Mutations in a nanobody designed against a PBECR2 nuclease fold protein

The target is a PBECR2 nuclease fold domain-containing protein from Sedimentibacter.

Target sequence: MSEKFDIDNVVENVYELGLLKLSIIELLGIEAQESKILISKDKITYTKKHCKDYSCYDEFKLHTEAAPEIIESPDYVGIHPKGDSIVFIKEISKNVLVAVRLSNTDKKWVKTIYPITDAKLNNYIRSGRLKKVDK

Starting nanobody, numbered sequentially along the chain: QVQLQESGGGLVQPGGSLRLSCAASGSIGSDDIVGWYRQAPGKQREPVAISPDEDSTMYAEPVKGRFTISRDNAQNKVYLQMNSLKPEDTAVYYCWLAPDETERLSWGQGTQVTVSS

The predicted pose of the binder on its target:
Amino acid sequence: MSEKFDIDNVVENVYELGLLKLSIIELLGIEAQESKILISKDKITYTKKHCKDYSCYDEFKLHTEAAPEIIESPDYVGIHPKGDSIVFIKEISKNVLVAVRLSNTDKKWVKTIYPITDAKLNNYIRSGRLKKVDK
Amino acid sequence: QVQLQESGGGLVQPGGSLRLSCAASGSIGSDDIVGWYRQAPGKQREPVAISPDEDSTMYAEPVKGRFTISRDNAQNKVYLQMNSLKPEDTAVYYCWLAPDETERLSWGQGTQVTVSS
């Protein structure tokens, strides 16, 4: 069950953005179970730190509120270089990365949402850190 | 938990100026996020200005070029300078603060701005 949020009018303490699907777990080759991917009200507020990475507030809002779509149908998935999170990447207008904290439970919490540069995305692809998700 | 108190609202004619102040009960860190929202009667709350850190600002389109957010971390204050005011700017203005890594958002009580001829 995928819940949409309005970054300017957050009414729930927790939003369920989607699932870490078995197909993604298998693609990544990791030891995990199918899990709910959640974001807290306070994390939604804190992600406003990344508004400066966009050209205007409306662009920041559009891309950040796309997190459920990014999780549901990512272009790429991978494990963050630090090893502590799963990343979901999708091109909206910019490429947006959603990092989800690894845990041993069936609940995974969003760590951060930010735009990734084309150069950094290409670097991750070339190094083999990302797996392309078939459309 | 930091408490916030807005002041500086009032009645002003179109084309006029107001400066809103927001006093924080505790320290405002250089990496703390501060901002202003507004809410007009019968409308949803909307963003006005955000300062994600002491060196950065971003504005909603309707207020770009007319409003300026600033902060005085030494005095634990946030400001909103509002110039060239229009009737459409009539609203209750709220300041807010999100301290880095605490996960708690603080809101003020709001200050009324009325722009009327």

All structures and effects on binding described here are predicted by computation rather than measured.

Round 1 introduces Asp100→Trp in CDR3, where the aspartate hydrogen-bonds to target Tyr46. The variant ranks far worse than the starting design, which remains the running best. No reliable binding pose emerges, perhaps because the bulky indole is hard to accommodate here.

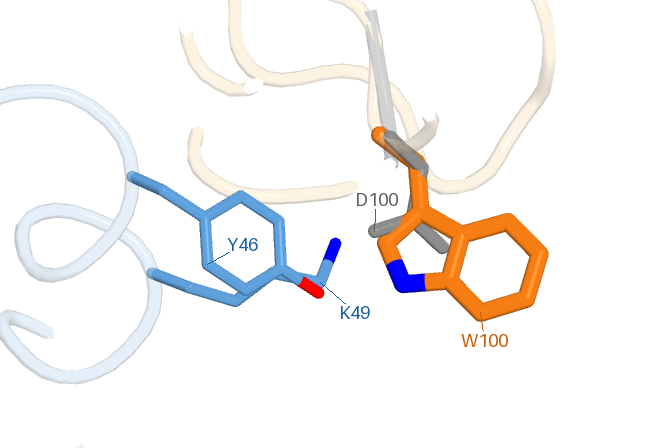
Asp100→Trp overlaid on the earlier pose, with the old side chain gray, the new one orange, and target Tyr46 and Lys49 blue. Throughout, dashed lines are the polar contacts of just the one model drawn; the description keeps to bonds found in a majority of the models.

Round 2 pairs Asp31→Thr with Asp32→Leu in CDR1. Asp31 has a backbone hydrogen bond to target Lys49, while Asp32 has no consistent partner. The pair scores far below the running best and is dropped. The complex cannot be modelled with confidence. Removing negative charge near a lysine-rich helix may hurt, but the mutations' separate effects are unknown.

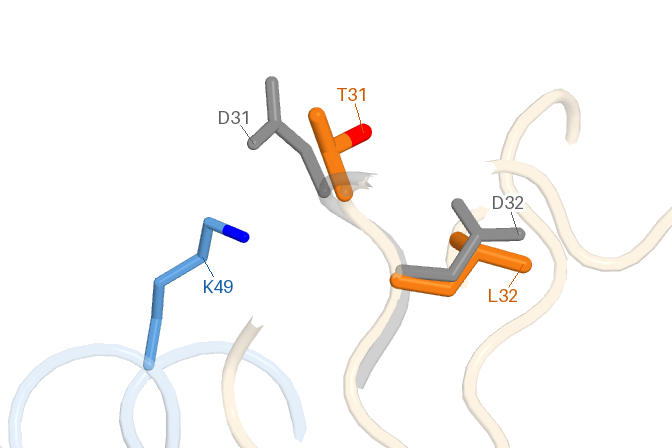
Asp31→Thr and Asp32→Leu overlaid on the earlier pose, near target Lys49.

In round 3, Glu101→Arg reverses the charge of a CDR3 residue that only grazes target Tyr46. The mutation is expected to enhance affinity and joins the running best. Arg101 makes no lasting contact, but binder Glu103 gains a salt bridge to target Lys43. The benefit may be indirect, with reduced repulsion inside this acidic loop letting it settle differently.

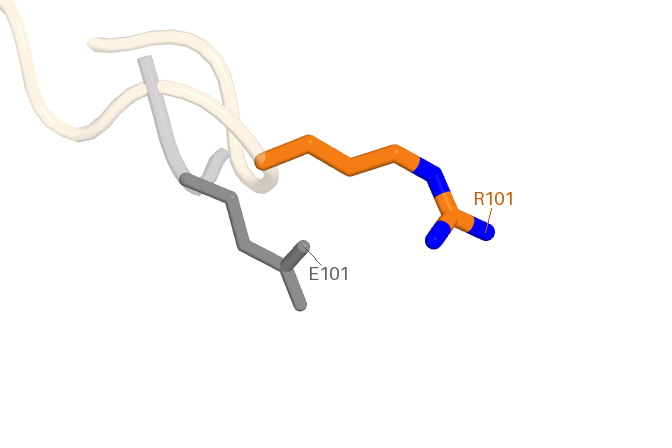
Glu101→Arg, with no target residue close enough to draw.

Round 4 tests Trp96→Glu in CDR3, where the indole lies against target Lys48. The variant comes out far behind in the prediction and is discarded. Although glutamate could in principle pair with lysine, no dependable pose results, suggesting that a broad surface against the lysine's hydrocarbon stem matters more than an opposite charge.

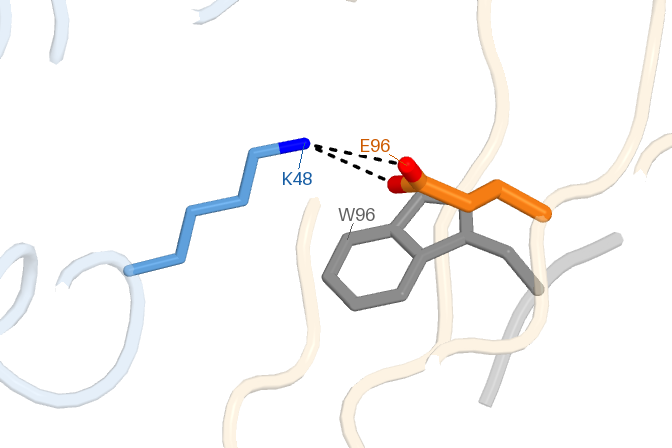
Trp96→Glu beside target Lys48.

Round 5 makes Pro52→Ile in CDR2. The proline nestles against target Lys49, Cys51 and Lys52, with a backbone hydrogen bond to Lys49. Isoleucine ranks much lower, so proline stays. The variant's placement is uncertain; the compact, rigid ring probably holds the loop in a shape that fits this helix.

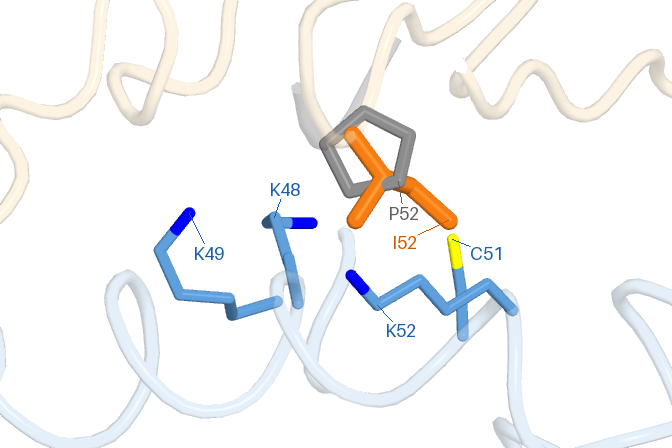
Pro52→Ile overlaid on the earlier pose, with target Lys48, Lys49, Cys51 and Lys52.

Round 6 tries Asp100→Tyr. In the running best, the aspartate has both a hydrogen bond to target Tyr46 and a salt bridge to target Lys49. The ranking is essentially unchanged, and aspartate is retained. Tyr100 merely brushes Tyr46, which suggests that those polar bonds are dispensable and that their loss alone does not explain round 1.

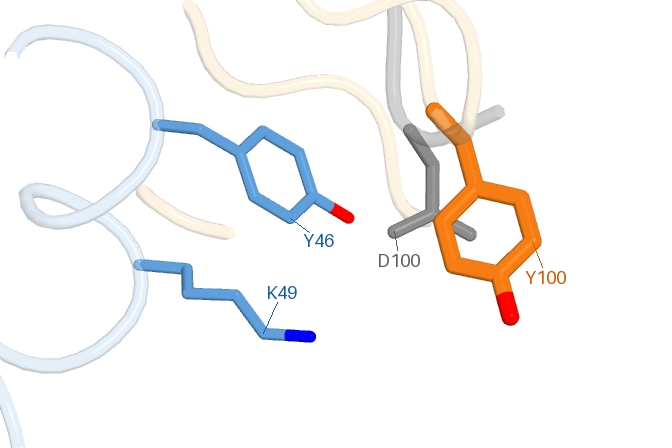
Asp100→Tyr near target Tyr46 and Lys49.

Round 7 combines Ser56→His, at a CDR2 position touching target Lys52, with Asp100→Glu, which lengthens the side chain bonded to target Tyr46 and Lys49. The pair ranks better and becomes the running best. His56 still meets Lys52, while Glu100 rests against Tyr46 without the aspartate's polar bonds. Binder Asp31 and Pro52 also lose their backbone hydrogen bonds to Lys49. Closer packing by the larger side chains may compensate, but neither mutation can be credited alone.

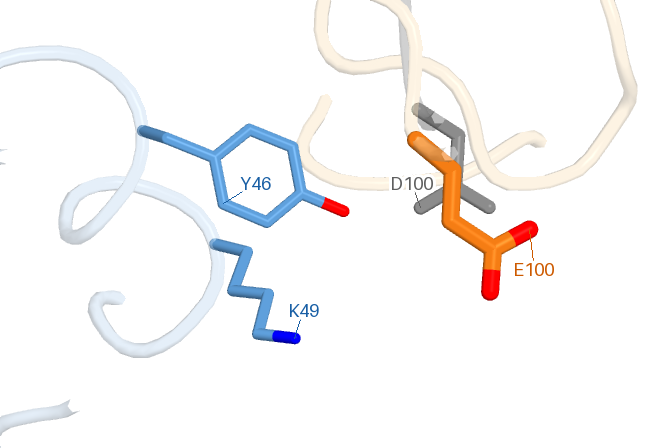
Asp100→Glu near target Tyr46 and Lys49.

In round 8, Glu100→Ile and Leu105→Asn replace CDR3 residues that lie against target Tyr46 and Thr45, respectively. Together they are expected to reduce affinity sharply, and neither is kept. The nanobody adopts a different pose, in which Ile100 touches target Tyr46, Lys48 and Lys49, and Asn105 hydrogen-bonds to target Asp8 and Lys48. These new contacts apparently come at the cost of a poorer overall fit.

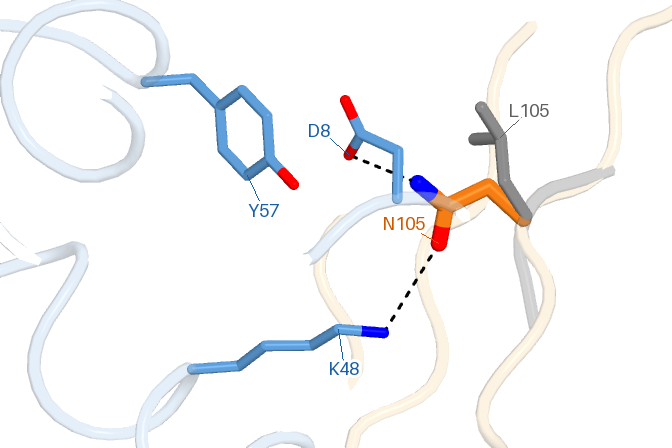
Leu105→Asn, with the old binder overlaid on the new pose, near target Asp8, Lys48 and Tyr57.

Round 9 examines Pro52→Phe, again replacing the ring that meets target Lys49, Cys51 and Lys52. It scores far below the running best and is set aside. As with isoleucine, no convincing pose is found, so a larger hydrophobic group seems unable to substitute for proline's shape.

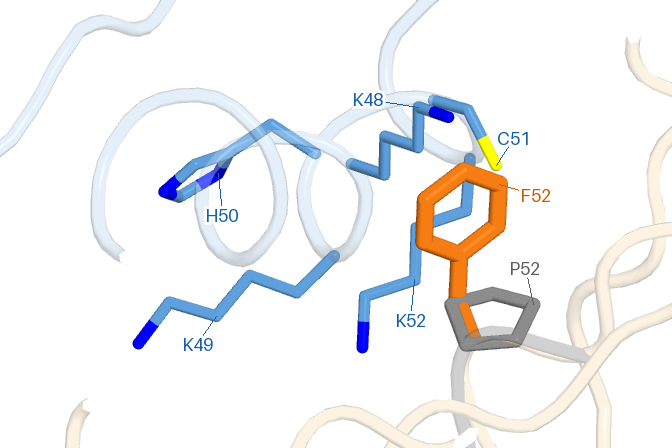
Pro52→Phe overlaid on the earlier pose, with target residues Lys48 through Lys52.

Round 10 applies Leu105→Trp to the residue adjoining target Thr45. The variant ranks far worse, and leucine remains. Trp105 still touches Thr45, and the backbone bonds from binder Asp31 and Pro52 to target Lys49 return, but the binder's framework Arg45 loses its hydrogen bond to the backbone of target Asp8. The indole may crowd the site, though these contacts do not explain so large a drop.

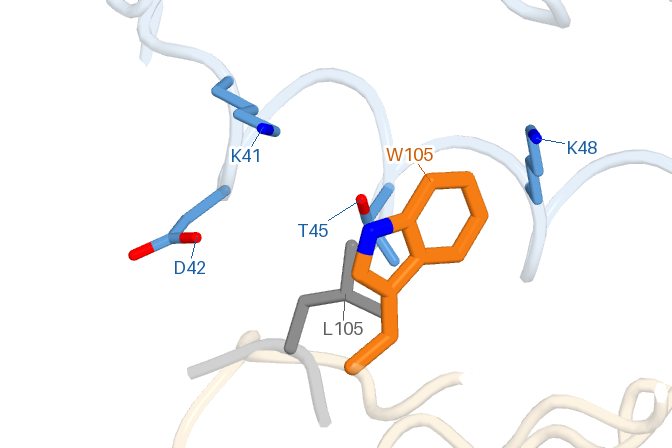
Leu105→Trp with target Lys41, Asp42, Thr45 and Lys48.

In round 11, Asp31→Tyr alters a CDR1 residue that now only skims target Tyr46. The two designs come out about level, and the running best stands. Tyrosine makes the same glancing contact, so this side chain probably lies too far out to contribute much.

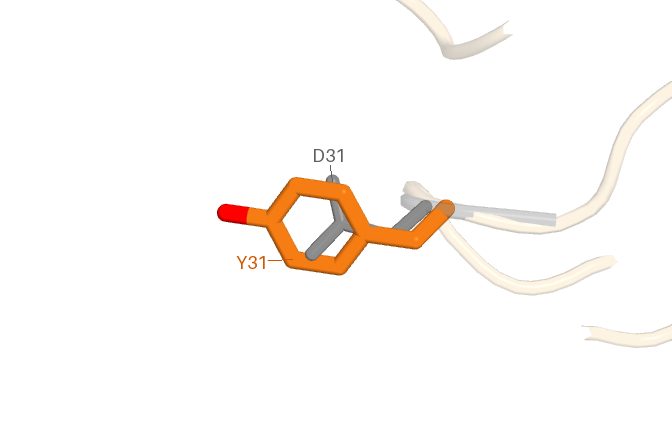
Asp31→Tyr, with no target residue near enough to show.

Round 12 introduces Ala98→Leu in CDR3, where alanine scarcely reaches target Tyr46. Predicted affinity hardly changes, and the mutation is not adopted. Leu98 sits against target Thr45 and Tyr46, and binder Ile33 gains contact with target Lys48, while binder Arg45 loses its bond to target Asp8. The gains and the loss may cancel.

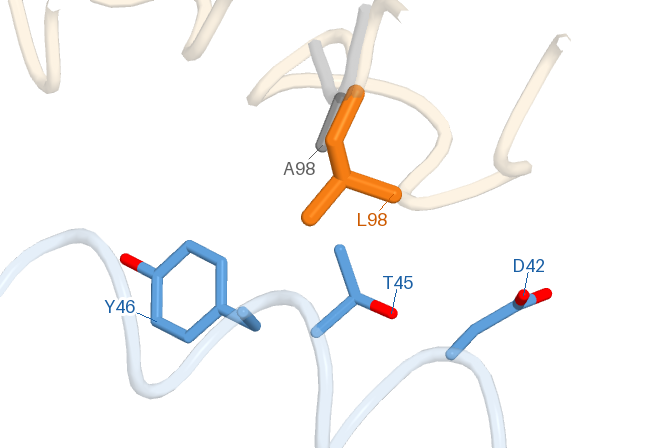
Ala98→Leu with target Asp42, Thr45 and Tyr46.

Round 13 couples Met58→Arg in CDR2 with Glu100→Gly. The methionine covers target Cys51, Cys56 and Tyr57, and the glutamate leans on target Tyr46. This combination comes out far behind in the prediction and is dropped. It yields no trustworthy pose. A charge on a largely nonpolar patch, a more flexible CDR3, or both could be responsible.

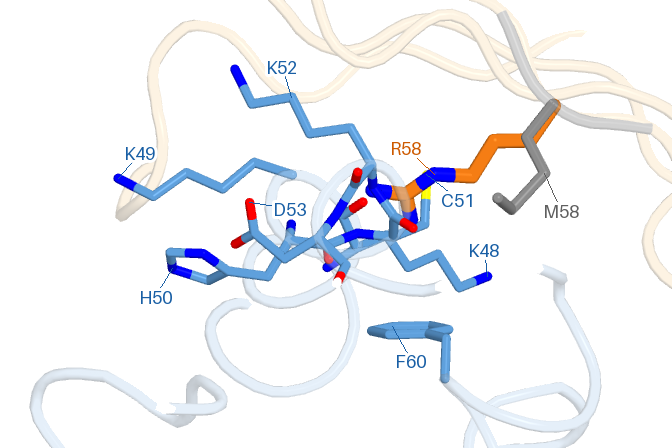
Met58→Arg overlaid on the earlier pose, with target Lys48 through Asp53 and Phe60.

Round 14 makes Glu100→Trp at the contact with target Tyr46. The variant ranks lower, leaving glutamate in place. This time a pose is obtained, with Trp100 against target Tyr46 and Lys49. The added contact does not account for the decline, but tryptophan has now fared poorly in two backgrounds, consistent with a size limit that still admits tyrosine.

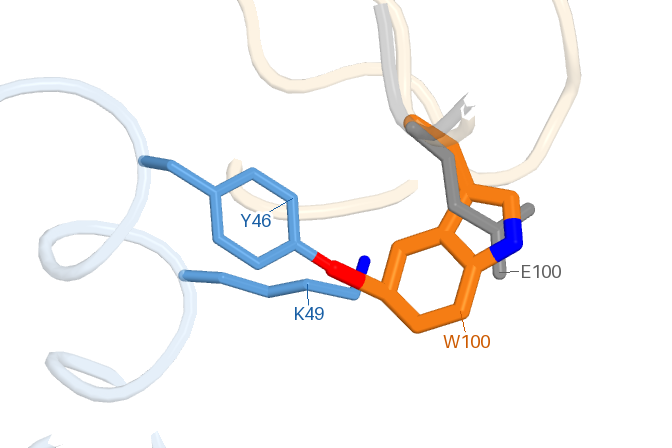
Glu100→Trp near target Tyr46 and Lys49.

In round 15, Glu103→Ile replaces a CDR3 residue that forms a salt bridge with target Lys43 and touches target Tyr46. It scores about the same as the running best and is not carried forward. Ile103 contacts target Asp42 and Tyr46, and the backbone bonds to target Lys49 reappear, while binder Ile33 loses Tyr46 and binder Arg45 loses its bond to target Asp8. The salt bridge thus appears replaceable by other contacts.

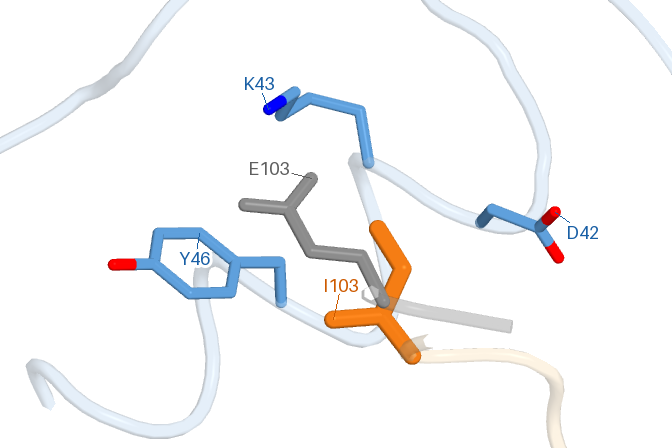
Glu103→Ile with target Asp42, Lys43 and Tyr46.

Round 16 tests Ala98→Phe, replacing the methyl group at the fringe of target Tyr46. The variant comes out ahead in the prediction and becomes the running best. Phe98 spans target Asp42, Thr45 and Tyr46, and binder Asp31 regains its backbone bond to target Lys49. Binder Ile33 and Glu103 give up their packing against Tyr46, as does binder Leu105 against Thr45. The flat ring probably covers this helical surface better than alanine or leucine, taking over from its neighbours.

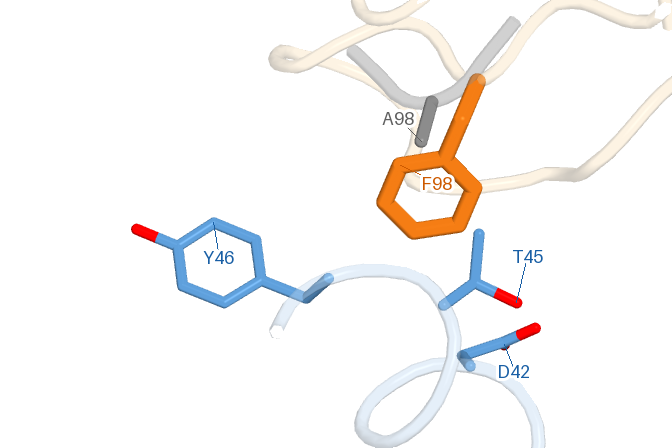
Ala98→Phe with target Asp42, Thr45 and Tyr46.

Round 17 joins Pro52→Met with His56→Asp. The proline contacts target Lys49, Cys51 and Lys52 and again has its backbone bond to Lys49, while the histidine lies against Lys52. The pair is expected to reduce affinity greatly and is rejected. No reliable pose forms, despite the potential attraction between aspartate and lysine. The earlier substitutions at position 52 point to loss of proline as the cause, although Asp56 may contribute.

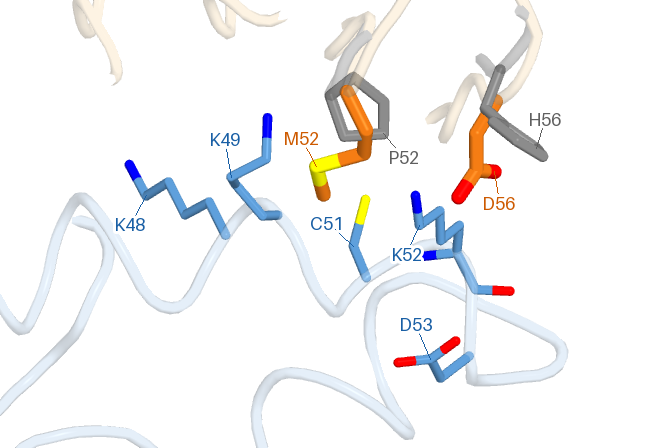
Pro52→Met and His56→Asp overlaid on the earlier pose, with target Lys48, Lys49, Cys51, Lys52 and Asp53.

The best design overall is that of round 16, carrying Ser56→His, Ala98→Phe, Asp100→Glu and Glu101→Arg. It ranks far higher than the starting nanobody, and its interface is predicted with confidence.

Final sequence: QVQLQESGGGLVQPGGSLRLSCAASGSIGSDDIVGWYRQAPGKQREPVAISPDEDHTMYAEPVKGRFTISRDNAQNKVYLQMNSLKPEDTAVYYCWLFPERTERLSWGQGTQVTVSS

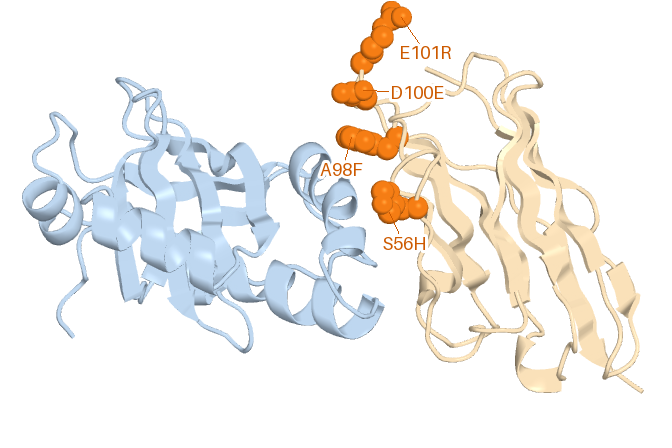
The whole final complex, with the target pale blue, the binder pale orange and side chains that differ from the start as orange spheres.

Against this target, the predictions favor a binder that covers the helical surface from Asp42 to Lys52 with well-fitted rings and nonpolar side chains. In CDR3, this means tryptophan at 96 against target Lys48 and phenylalanine at 98 over target Asp42, Thr45 and Tyr46. In CDR2, it means proline at 52, with nonpolar Ile50 and Met58 against target Cys51 and Tyr57, and acidic Asp53 alongside His56 at target Lys52. Binder Ile33 meets target Lys48 and Lys49, and framework Tyr37, Arg45 and Pro47 engage target Asp8, though these residues, like binder Ile50 and Asp53, are untested by mutation.

At the binder's periphery, the predictions prefer arginine to glutamate at 101, favor Glu100 and His56 as a pair, and tolerate tyrosine at 31 or isoleucine at 103. They disfavor replacing Pro52, putting glutamate at 96, and placing tryptophan at 100 or 105. Removing both aspartates at 31 and 32, adding a positive charge at 58 and making 105 polar also look unfavorable, but that evidence comes only from paired mutations.